The target was a bacterial tyrosine specific protein phosphatases domain-containing protein.

Target sequence: MYRFAPASENETIVYGSARPEYNDEKVLQWIEFMQSQGIKRVCCLLTQKKLKKYSNLLDLYQKEFGLKKVCWAPIEDFNLIDSRLLIQNILPFLSEANRQNEKVLVHCSAGIGRTGQVLTAWLVYERGFTNQSAISTVMRIKRNPYEFIVTSAMKGQNPKTAIAQFNSILDDCRIFGENNR

Starting nanobody, numbered sequentially along the chain: EVQLVESGGGVVQPGGSLRLSCAASGFTLDLYFMYWYRQAAGIERELIASISMGGIIGDVDSVKGRFTISRDNSENTMYLQMNSLRAEDTGLYYCARLDIDLSDDSKNSVYAELYWGQGTLVTVSS

This is the structural model for those sequences.
């Protein structure tokens, strides 16, 4: 249901999912589901264009969870995450949830690519995973942080270069995590 | 044993169509990113289309609207439907599998390689 699952088998704070359907009643059901799972914070990766398909998704998140409990960090579909957005916005938000022992949900559209990238980065940043083990872990839960390679293919980019780019971003997350502990 | 066998190449006139097949054996095709590349004489191989594990398609502008990548998981086969063929489409067409090495946990570097088929020749001439 929603591809709702923790970042790893032993993860107790950071969860990932797909988006709710473009329907007000389904959005309310989605919020009730998150609350029933103990989710206290939401990190939304949808672009403004996708958000316009909802009546008021972010406003509703803020109303139901609290203004400071919602992070909007838009990432274009099938795009590689910007390391600055990750380090300056997303990881600090997840880190605060972790410090307060509050469950946080990260979602994109399908809950596969962009969510997979964020959850992979979290495992490297805070949970001591190697890049390979973090990637393998999120893949076992049916996410694929490499979905952004589709956009690289449209530009004719060598997929080996795309793999190296994501690996470099994860290295930055590990270094950032080490420097802030 | 991992193998990729391309077929369906041939000689066709401009404006014609061909359907290429890439039969995979020794692995499950939808567990990998899969690609079609082409190589004209004297030129480096160029990426023309890809399909992700989840079935998401990427293609380059030069073939967009003319070529369609697809797969049949029950036959473990990937296809390239080529329509409105032009002389510049002449070349050797390869399928490829992206291999990502996640097995060595002692390093933080992730290595990737392409595993290539033998190729099938497409000739577009009047």
């Amino acid at each position: 249901m929603y591809r709702f699952a923790p970042a790893s088998e032993n993860e107790t704070i950071v969860y990932g999912s797909a988006r709710p359907e473009y329907n007000d009643e389904k959005v309310l059901q989605w919020i009730e589901f998150m609350q029933s799972q103990g989710i206290k914070r939401v990190c939304c990766l949808l672009t403004q264009k996708k958000l316009k398909k909802y009546s008021n998704l972010l406003d509703l998140y803020q109303k139901e969870f609290g203004l400071k409990k919602v992070c909007w960090a838009p990432i274009e579909d099938f795009n590689l995450i910007d390391s600055r957005l990750l380090i300056q916005n997303i990881l600090p938000f997840l880190s605060e949830a972790n410090r307060q022992n509050e469950k946080v949900l990260v979602h994109c559209s399908a809950g596969i690519g962009r969510t997979g990238q964020v959850l992979t980065a979290w495992l490297v940043y805070e949970r001591g995973f190697t890049n390979q083990s973090a990637i393998s872990t999120v893949m076992r839960i049916k996410r694929n942080p490499y979905e952004f390679i589709v956009t690289s293919a449209m530009k004719g980019q060598n997929p080996k270069t795309a793999i190296a780019q994501f690996n470099s971003i994860l290295d930055d997350c590990r270094i950032f995590g080490e420097n802030n502990r | 044993e991992v193998q990729l066998v391309e077929s369906g190449g041939g000689v066709v006139q401009p404006g014609g169509s061909l359907r290429l097949s890439c039969a995979a054996s020794g692995f499950t095709l939808d567990l990998y990113f899969m690609y079609w590349y082409r190589q004209a004489a004297g030129i480096e191989r160029e990426l023309i289309a890809s399909i992700s594990m989840g079935g998401i398609i990427g293609d380059v502008d030069s073939v967009k609207g003319r070529f369609t990548i697809s797969r049949d998981n029950s036959e473990n086969t990937m296809y390239l439907q080529m329509n409105s063929l032009r002389a510049e489409d002449t070349g050797l067409y390869y399928c490829a599998r992206l291999d990502i090495d996640l097995s060595d946990d002692s390093k933080n570097s992730v290595y990737a390689e392409l595993y290539w088929g033998q190729g099938t020749l497409v000739t577009v001439s009047s």

All structures and binding outcomes here were computed, and none was measured.

The first variant changed binder aspartate 59 to isoleucine and leucine 98 to tryptophan. Asp59, in CDR2, had grazed target Met154, while Leu98, in CDR3, had rested on target Pro159. The variant was predicted to be a far weaker binder than the starting design, which remained the template, meaning the best design so far. It could not be placed reliably on the target. The bulky indole may have crowded Pro159, though either substitution could have contributed.

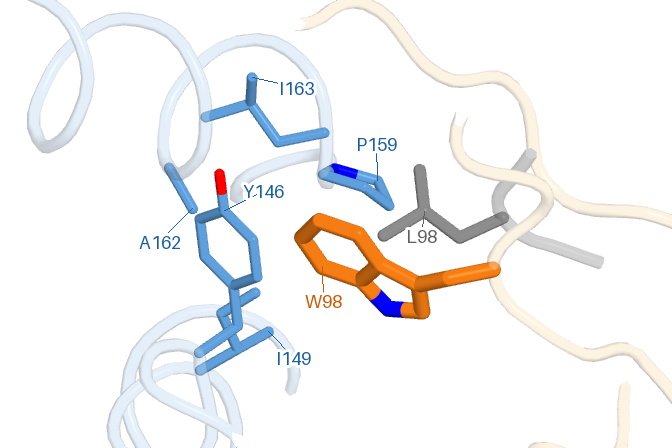
Binder leucine 98 to tryptophan near target Ile149, Pro159 and Ile163, with the old side chain gray, the new one orange and target residues blue. Dashes in these pictures mark polar contacts in a single prediction; a bond that most other predictions lack is treated as absent in the text.

The next variant changed binder aspartate 59 to tyrosine, at the same glancing contact with target Met154. With this substitution, the modelled binder gripped the target about as well as the template, which was kept. Tyr59 still only brushed Met154, although binder Asn108 picked up a contact with target Thr130. The position seemed too peripheral for an aromatic ring to add much.

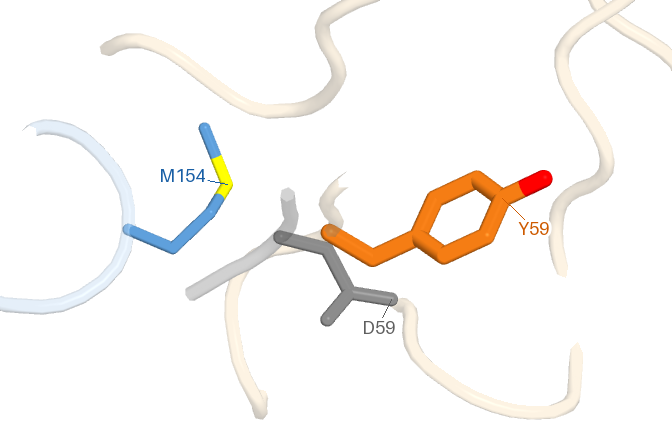
Binder aspartate 59 to tyrosine, beside target Met154.

Two CDR3 substitutions followed, leucine 102 to methionine and leucine 114 to aspartate. Leu102 had lain against target Gln132 and Ile135, and Leu114 against target Pro159. Predicted binding fell steeply, leaving no trustworthy pose to inspect. Methionine roughly preserves leucine's character, so a carboxylate beside the nonpolar proline ring was the likelier cause, but the two were not separated.

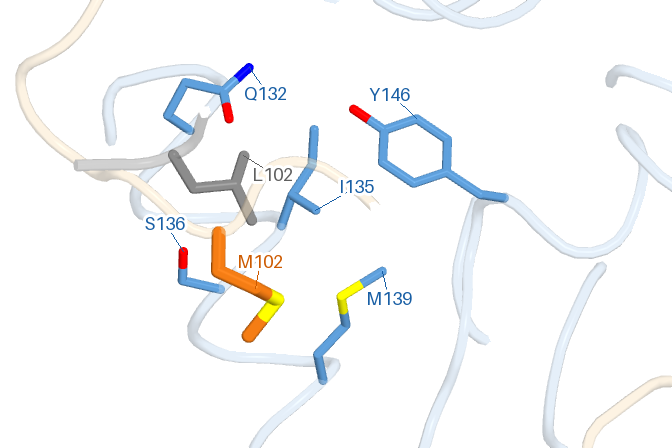
Binder leucine 102 to methionine, near target Gln132, Ile135 and Met139.

Also in CDR3, asparagine 108 to leucine was paired with alanine 112 to aspartate. Asn108 had hydrogen-bonded to target Asn131, Asn167 and Arg174, and Ala112 had touched target Ile163. Compared with the template, this variant showed a large loss of predicted affinity, and its placement was uncertain. Both substitutions plausibly hurt, since leucine cannot make side-chain hydrogen bonds and aspartate is costly to bury against a hydrocarbon.

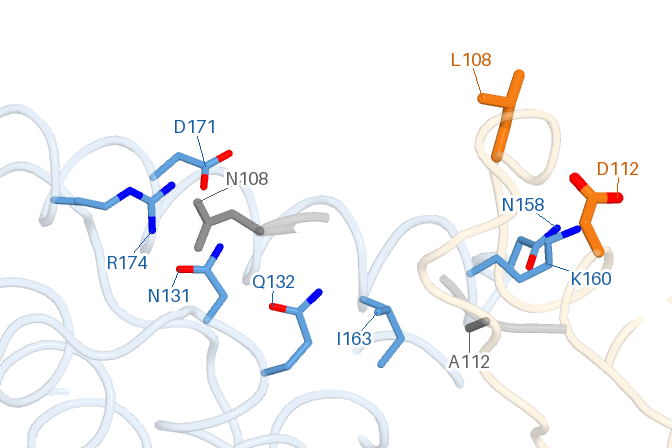
Binder asparagine 108 to leucine and alanine 112 to aspartate, overlaid on the template pose near target Asn131, Ile163 and Arg174.

Another CDR3 pair changed lysine 107 to asparagine and alanine 112 to leucine. Lys107 had made a backbone hydrogen bond to target Gln132, while Ala112 had met target Ile163. This variant was predicted to be a much weaker binder, and no dependable complex emerged. Since asparagine could in principle keep a backbone bond, limited room at position 112 was one explanation, consistent with the aspartate result but unproven.

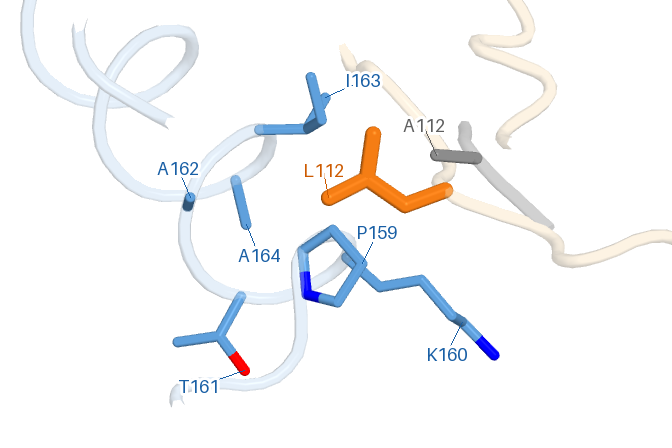
Binder alanine 112 to leucine, overlaid on the template pose near target Pro159, Lys160 and Ile163.

Binder leucine 98 to glycine removed the side chain that sat on target Pro159. With glycine there, the binder was expected to grip the target far less well. Its contacts could not be assigned, but lost nonpolar packing and a looser base to CDR3 were both reasonable explanations.

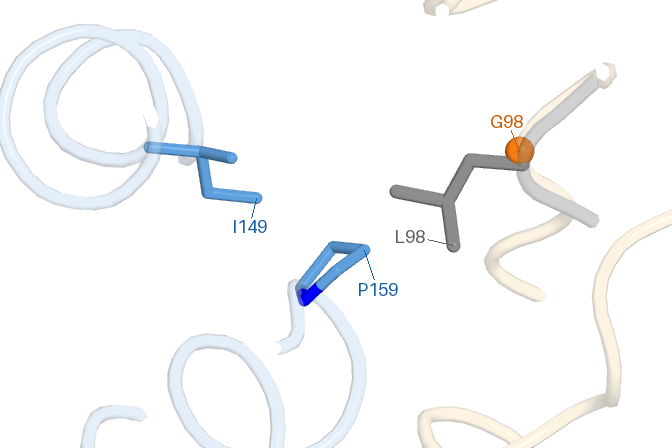
Binder leucine 98 to glycine, overlaid on the template pose beside target Ile149 and Pro159.

In CDR2, methionine 53 to proline replaced a side chain that had leaned on target Asn144. Predicted binding went up, and this variant became the template. Pro53 only skimmed Asn144, and binder Asn108 lost its backbone hydrogen bond to target Asn167, so the contacts did not explain the gain. Proline may have stiffened the loop in a useful shape.

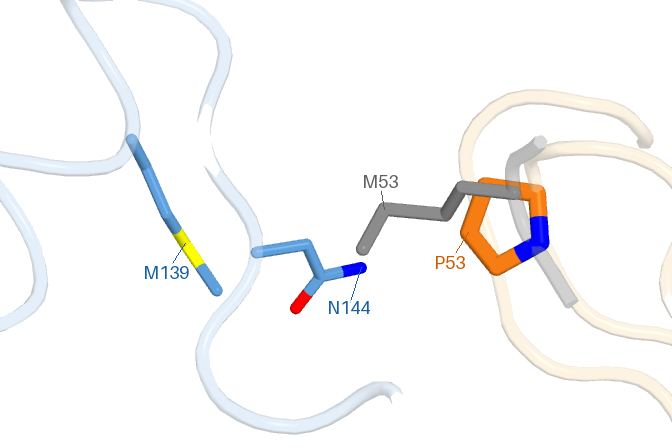
Binder methionine 53 to proline, near target Met139 and Asn144.

On the Pro53 template, leucine 98 to alanine shortened the side chain facing target Pro159 to a methyl group. The variant showed a large loss of computed affinity and had no well-defined pose. Alanine lacks glycine's unusual flexibility, so the two results together suggested that leucine's nonpolar bulk mattered, whether for meeting the target or for supporting the loop.

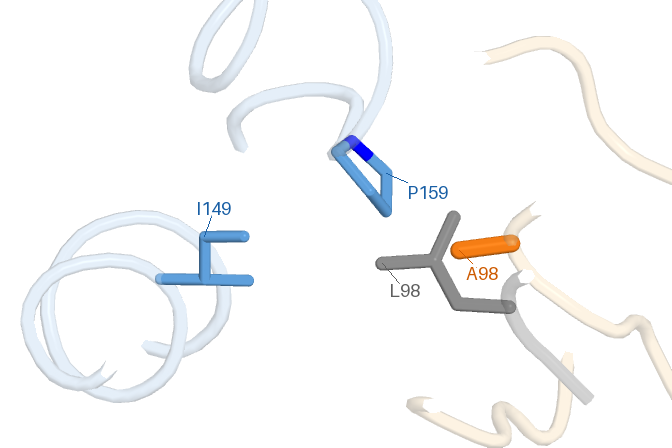
Binder leucine 98 to alanine, beside target Ile149 and Pro159.

Aspartate 104 to phenylalanine altered a CDR3 residue whose backbone had hydrogen-bonded to target Gln132. This variant was a weaker predicted binder than the template. Phe104 made no persistent contact with the target. Because the lost bond came from the main chain, the aspartate had probably helped indirectly, by favoring a suitable loop conformation.

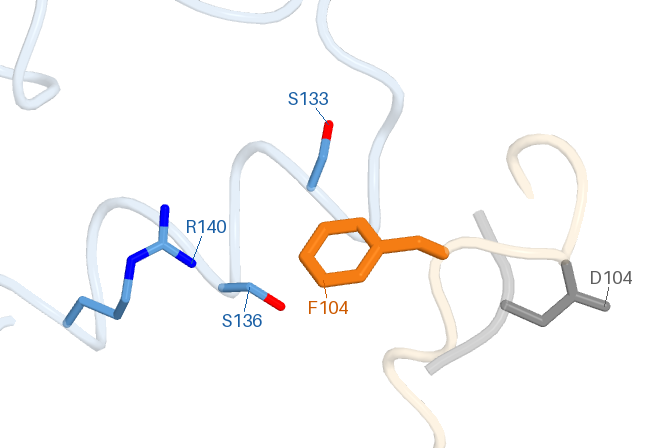
Binder aspartate 104 to phenylalanine, near target Ser133, Ser136 and Arg140.

Back in CDR2, glycine 58 to methionine added a side chain where the binder had scarcely reached target Val150 and Met154. With methionine, the modelled binder gripped the target better, and the substitution was carried forward. Met58 settled against both residues, its flexible, nonpolar chain apparently suiting that hydrophobic patch.

Contacts shifted elsewhere too. Binder Leu102 reached target Met139, and the backbones of binder Ser103 and Asp105 bonded to target Gln132 and Thr130, respectively. Binder Leu47 left target Gly156, while binder Val110 lost its packing against target Gln132 and its hydrogen bond to target Asn167.

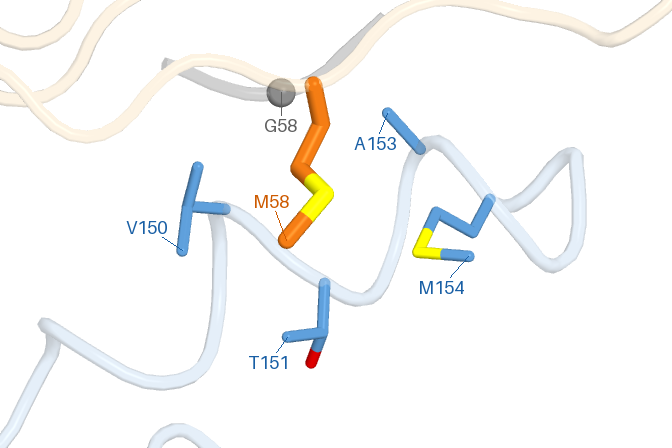
Binder glycine 58 to methionine, near target Val150 and Met154.

Binder proline 53 to asparagine was then combined with leucine 98 to tryptophan. Pro53 had lightly touched target Asn144, and Leu98 now contacted both target Pro159 and Ile163. Predicted binding dropped sharply, with no convincing arrangement of the complex. Tryptophan again may have been too large, although giving up the proline could also have cost something.

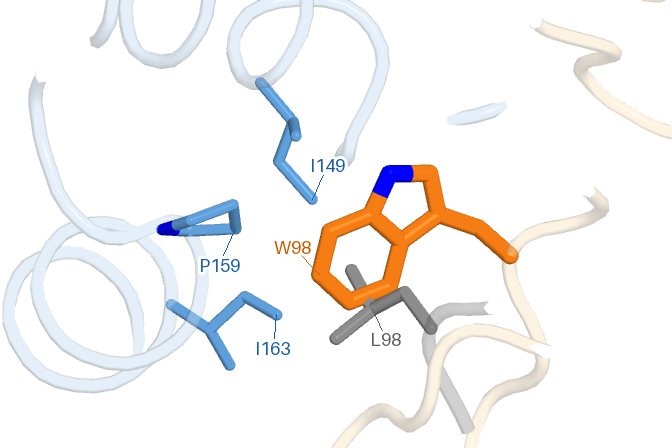
Binder leucine 98 to tryptophan, near target Ile149, Pro159 and Ile163.

In CDR1, phenylalanine 33 to leucine removed a ring that had nestled against target Tyr146 and Ile149. Relative to the template, the variant showed a large loss of predicted affinity. Leu33 still touched both residues. Binder Ser52 and Gly54 gained contacts with target Glu147, binder Leu102 traded target Met139 for Ser136, and binder Leu114 came off target Pro159. These shifts did not readily explain so large a loss, but the flat aromatic ring may have set how the whole binder was seated.

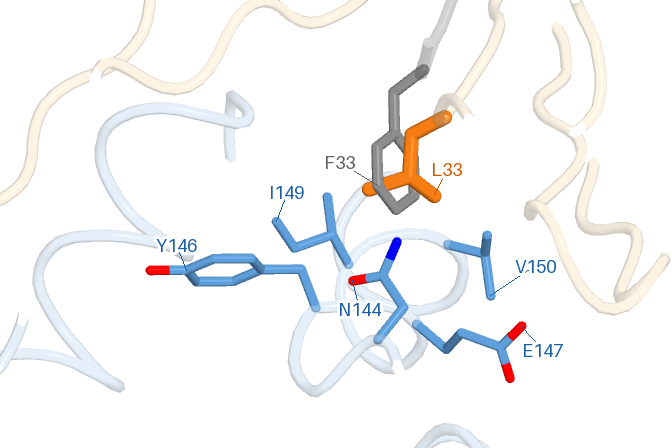
Binder phenylalanine 33 to leucine, near target Tyr146, Glu147 and Ile149.

The next variant joined glycine 54 to arginine, in CDR2, with tyrosine 111 to proline, in CDR3. Neither original residue had held a lasting contact with the target. The variant was predicted to be a stronger binder and became the template. Arg54 lay against target Ile112 and Glu147, forming a salt bridge with the latter. Pro111 just grazed target Gln132, and binder Leu102 lost target Met139. The new charge pair was an attractive explanation, but proline might also have steadied CDR3, so neither could take sole credit.

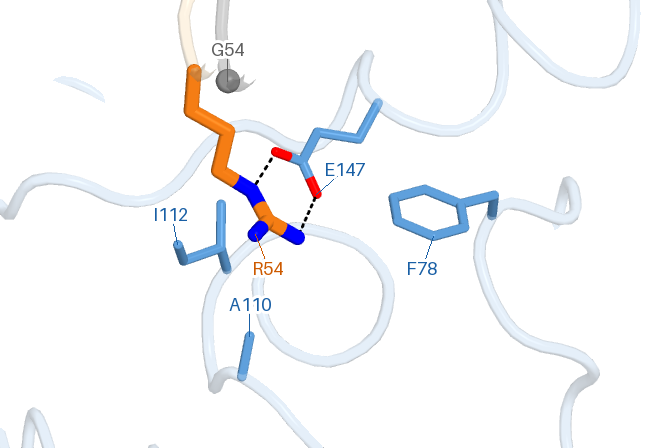
Binder glycine 54 to arginine, near target Phe78, Ile112 and Glu147.

Tyrosine 32 to phenylalanine took a hydroxyl off a CDR1 residue with no regular target partner. With this substitution, the binder was expected to grip about as well as before, and the template was retained. Phe32 likewise stayed off the target, suggesting that the hydroxyl mattered little.

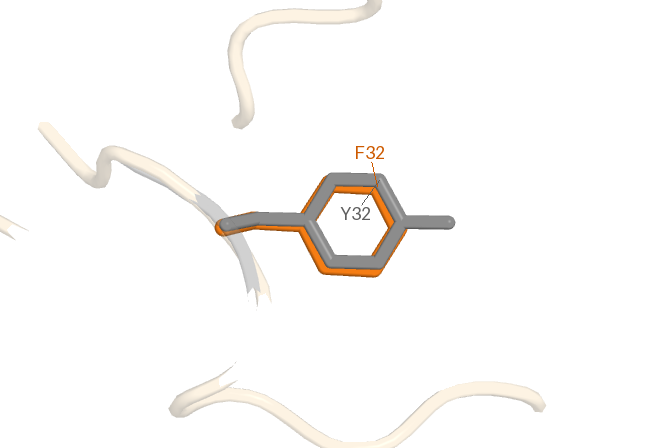
Binder tyrosine 32 to phenylalanine, with no target residue near enough to show.

Glutamate 113 to aspartate shortened a CDR3 side chain that had formed a salt bridge with target Lys160. Predicted binding stayed about level, and the substitution was not adopted. Asp113 kept the bridge, presumably because the flexible lysine could accommodate a shorter partner.

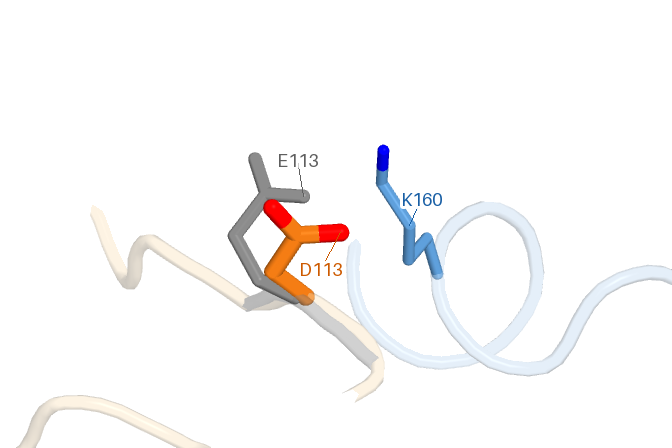
Binder glutamate 113 to aspartate, beside target Lys160.

The best design overall carried methionine 53 to proline, glycine 54 to arginine, glycine 58 to methionine and tyrosine 111 to proline. It was predicted to bind far better than the start, through a confidently modelled interface.

Final sequence: EVQLVESGGGVVQPGGSLRLSCAASGFTLDLYFMYWYRQAAGIERELIASISPRGIIMDVDSVKGRFTISRDNSENTMYLQMNSLRAEDTGLYYCARLDIDLSDDSKNSVPAELYWGQGTLVTVSS

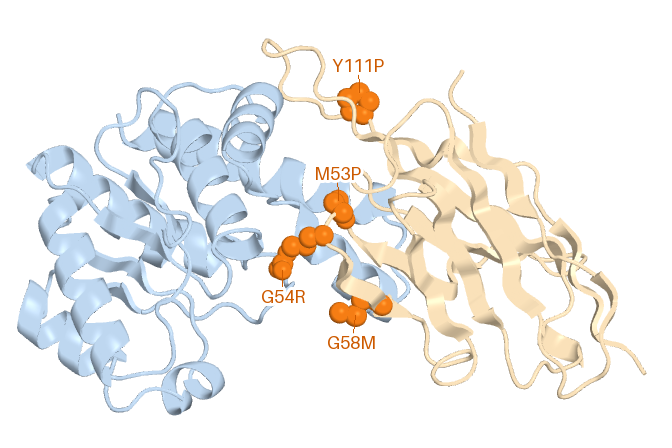
The final complex, with the target pale blue, the binder pale orange and the substituted side chains as orange spheres.

Taken together, the predictions favored closely fitted nonpolar contacts: an aromatic ring at binder position 33 against target Tyr146, leucine at 98 against target Pro159 and Ile163, and methionine at 58 over target Val150 and Met154. They also favored proline at binder position 53, and arginine at 54 facing target Glu147 in company with proline at 111. The preferred designs kept CDR3 hydrogen-bonded around target Asn131 and Gln132, retaining binder Asp104 and Asn108, while either acidic residue at 113 served target Lys160.

The clearest things to avoid in the binder were shrinking Leu98, replacing Phe33 with leucine and putting phenylalanine at 104. On the weaker evidence of paired substitutions, the predictions also disfavored tryptophan at 98, leucine at 108, larger side chains at 112 and aspartate at 114.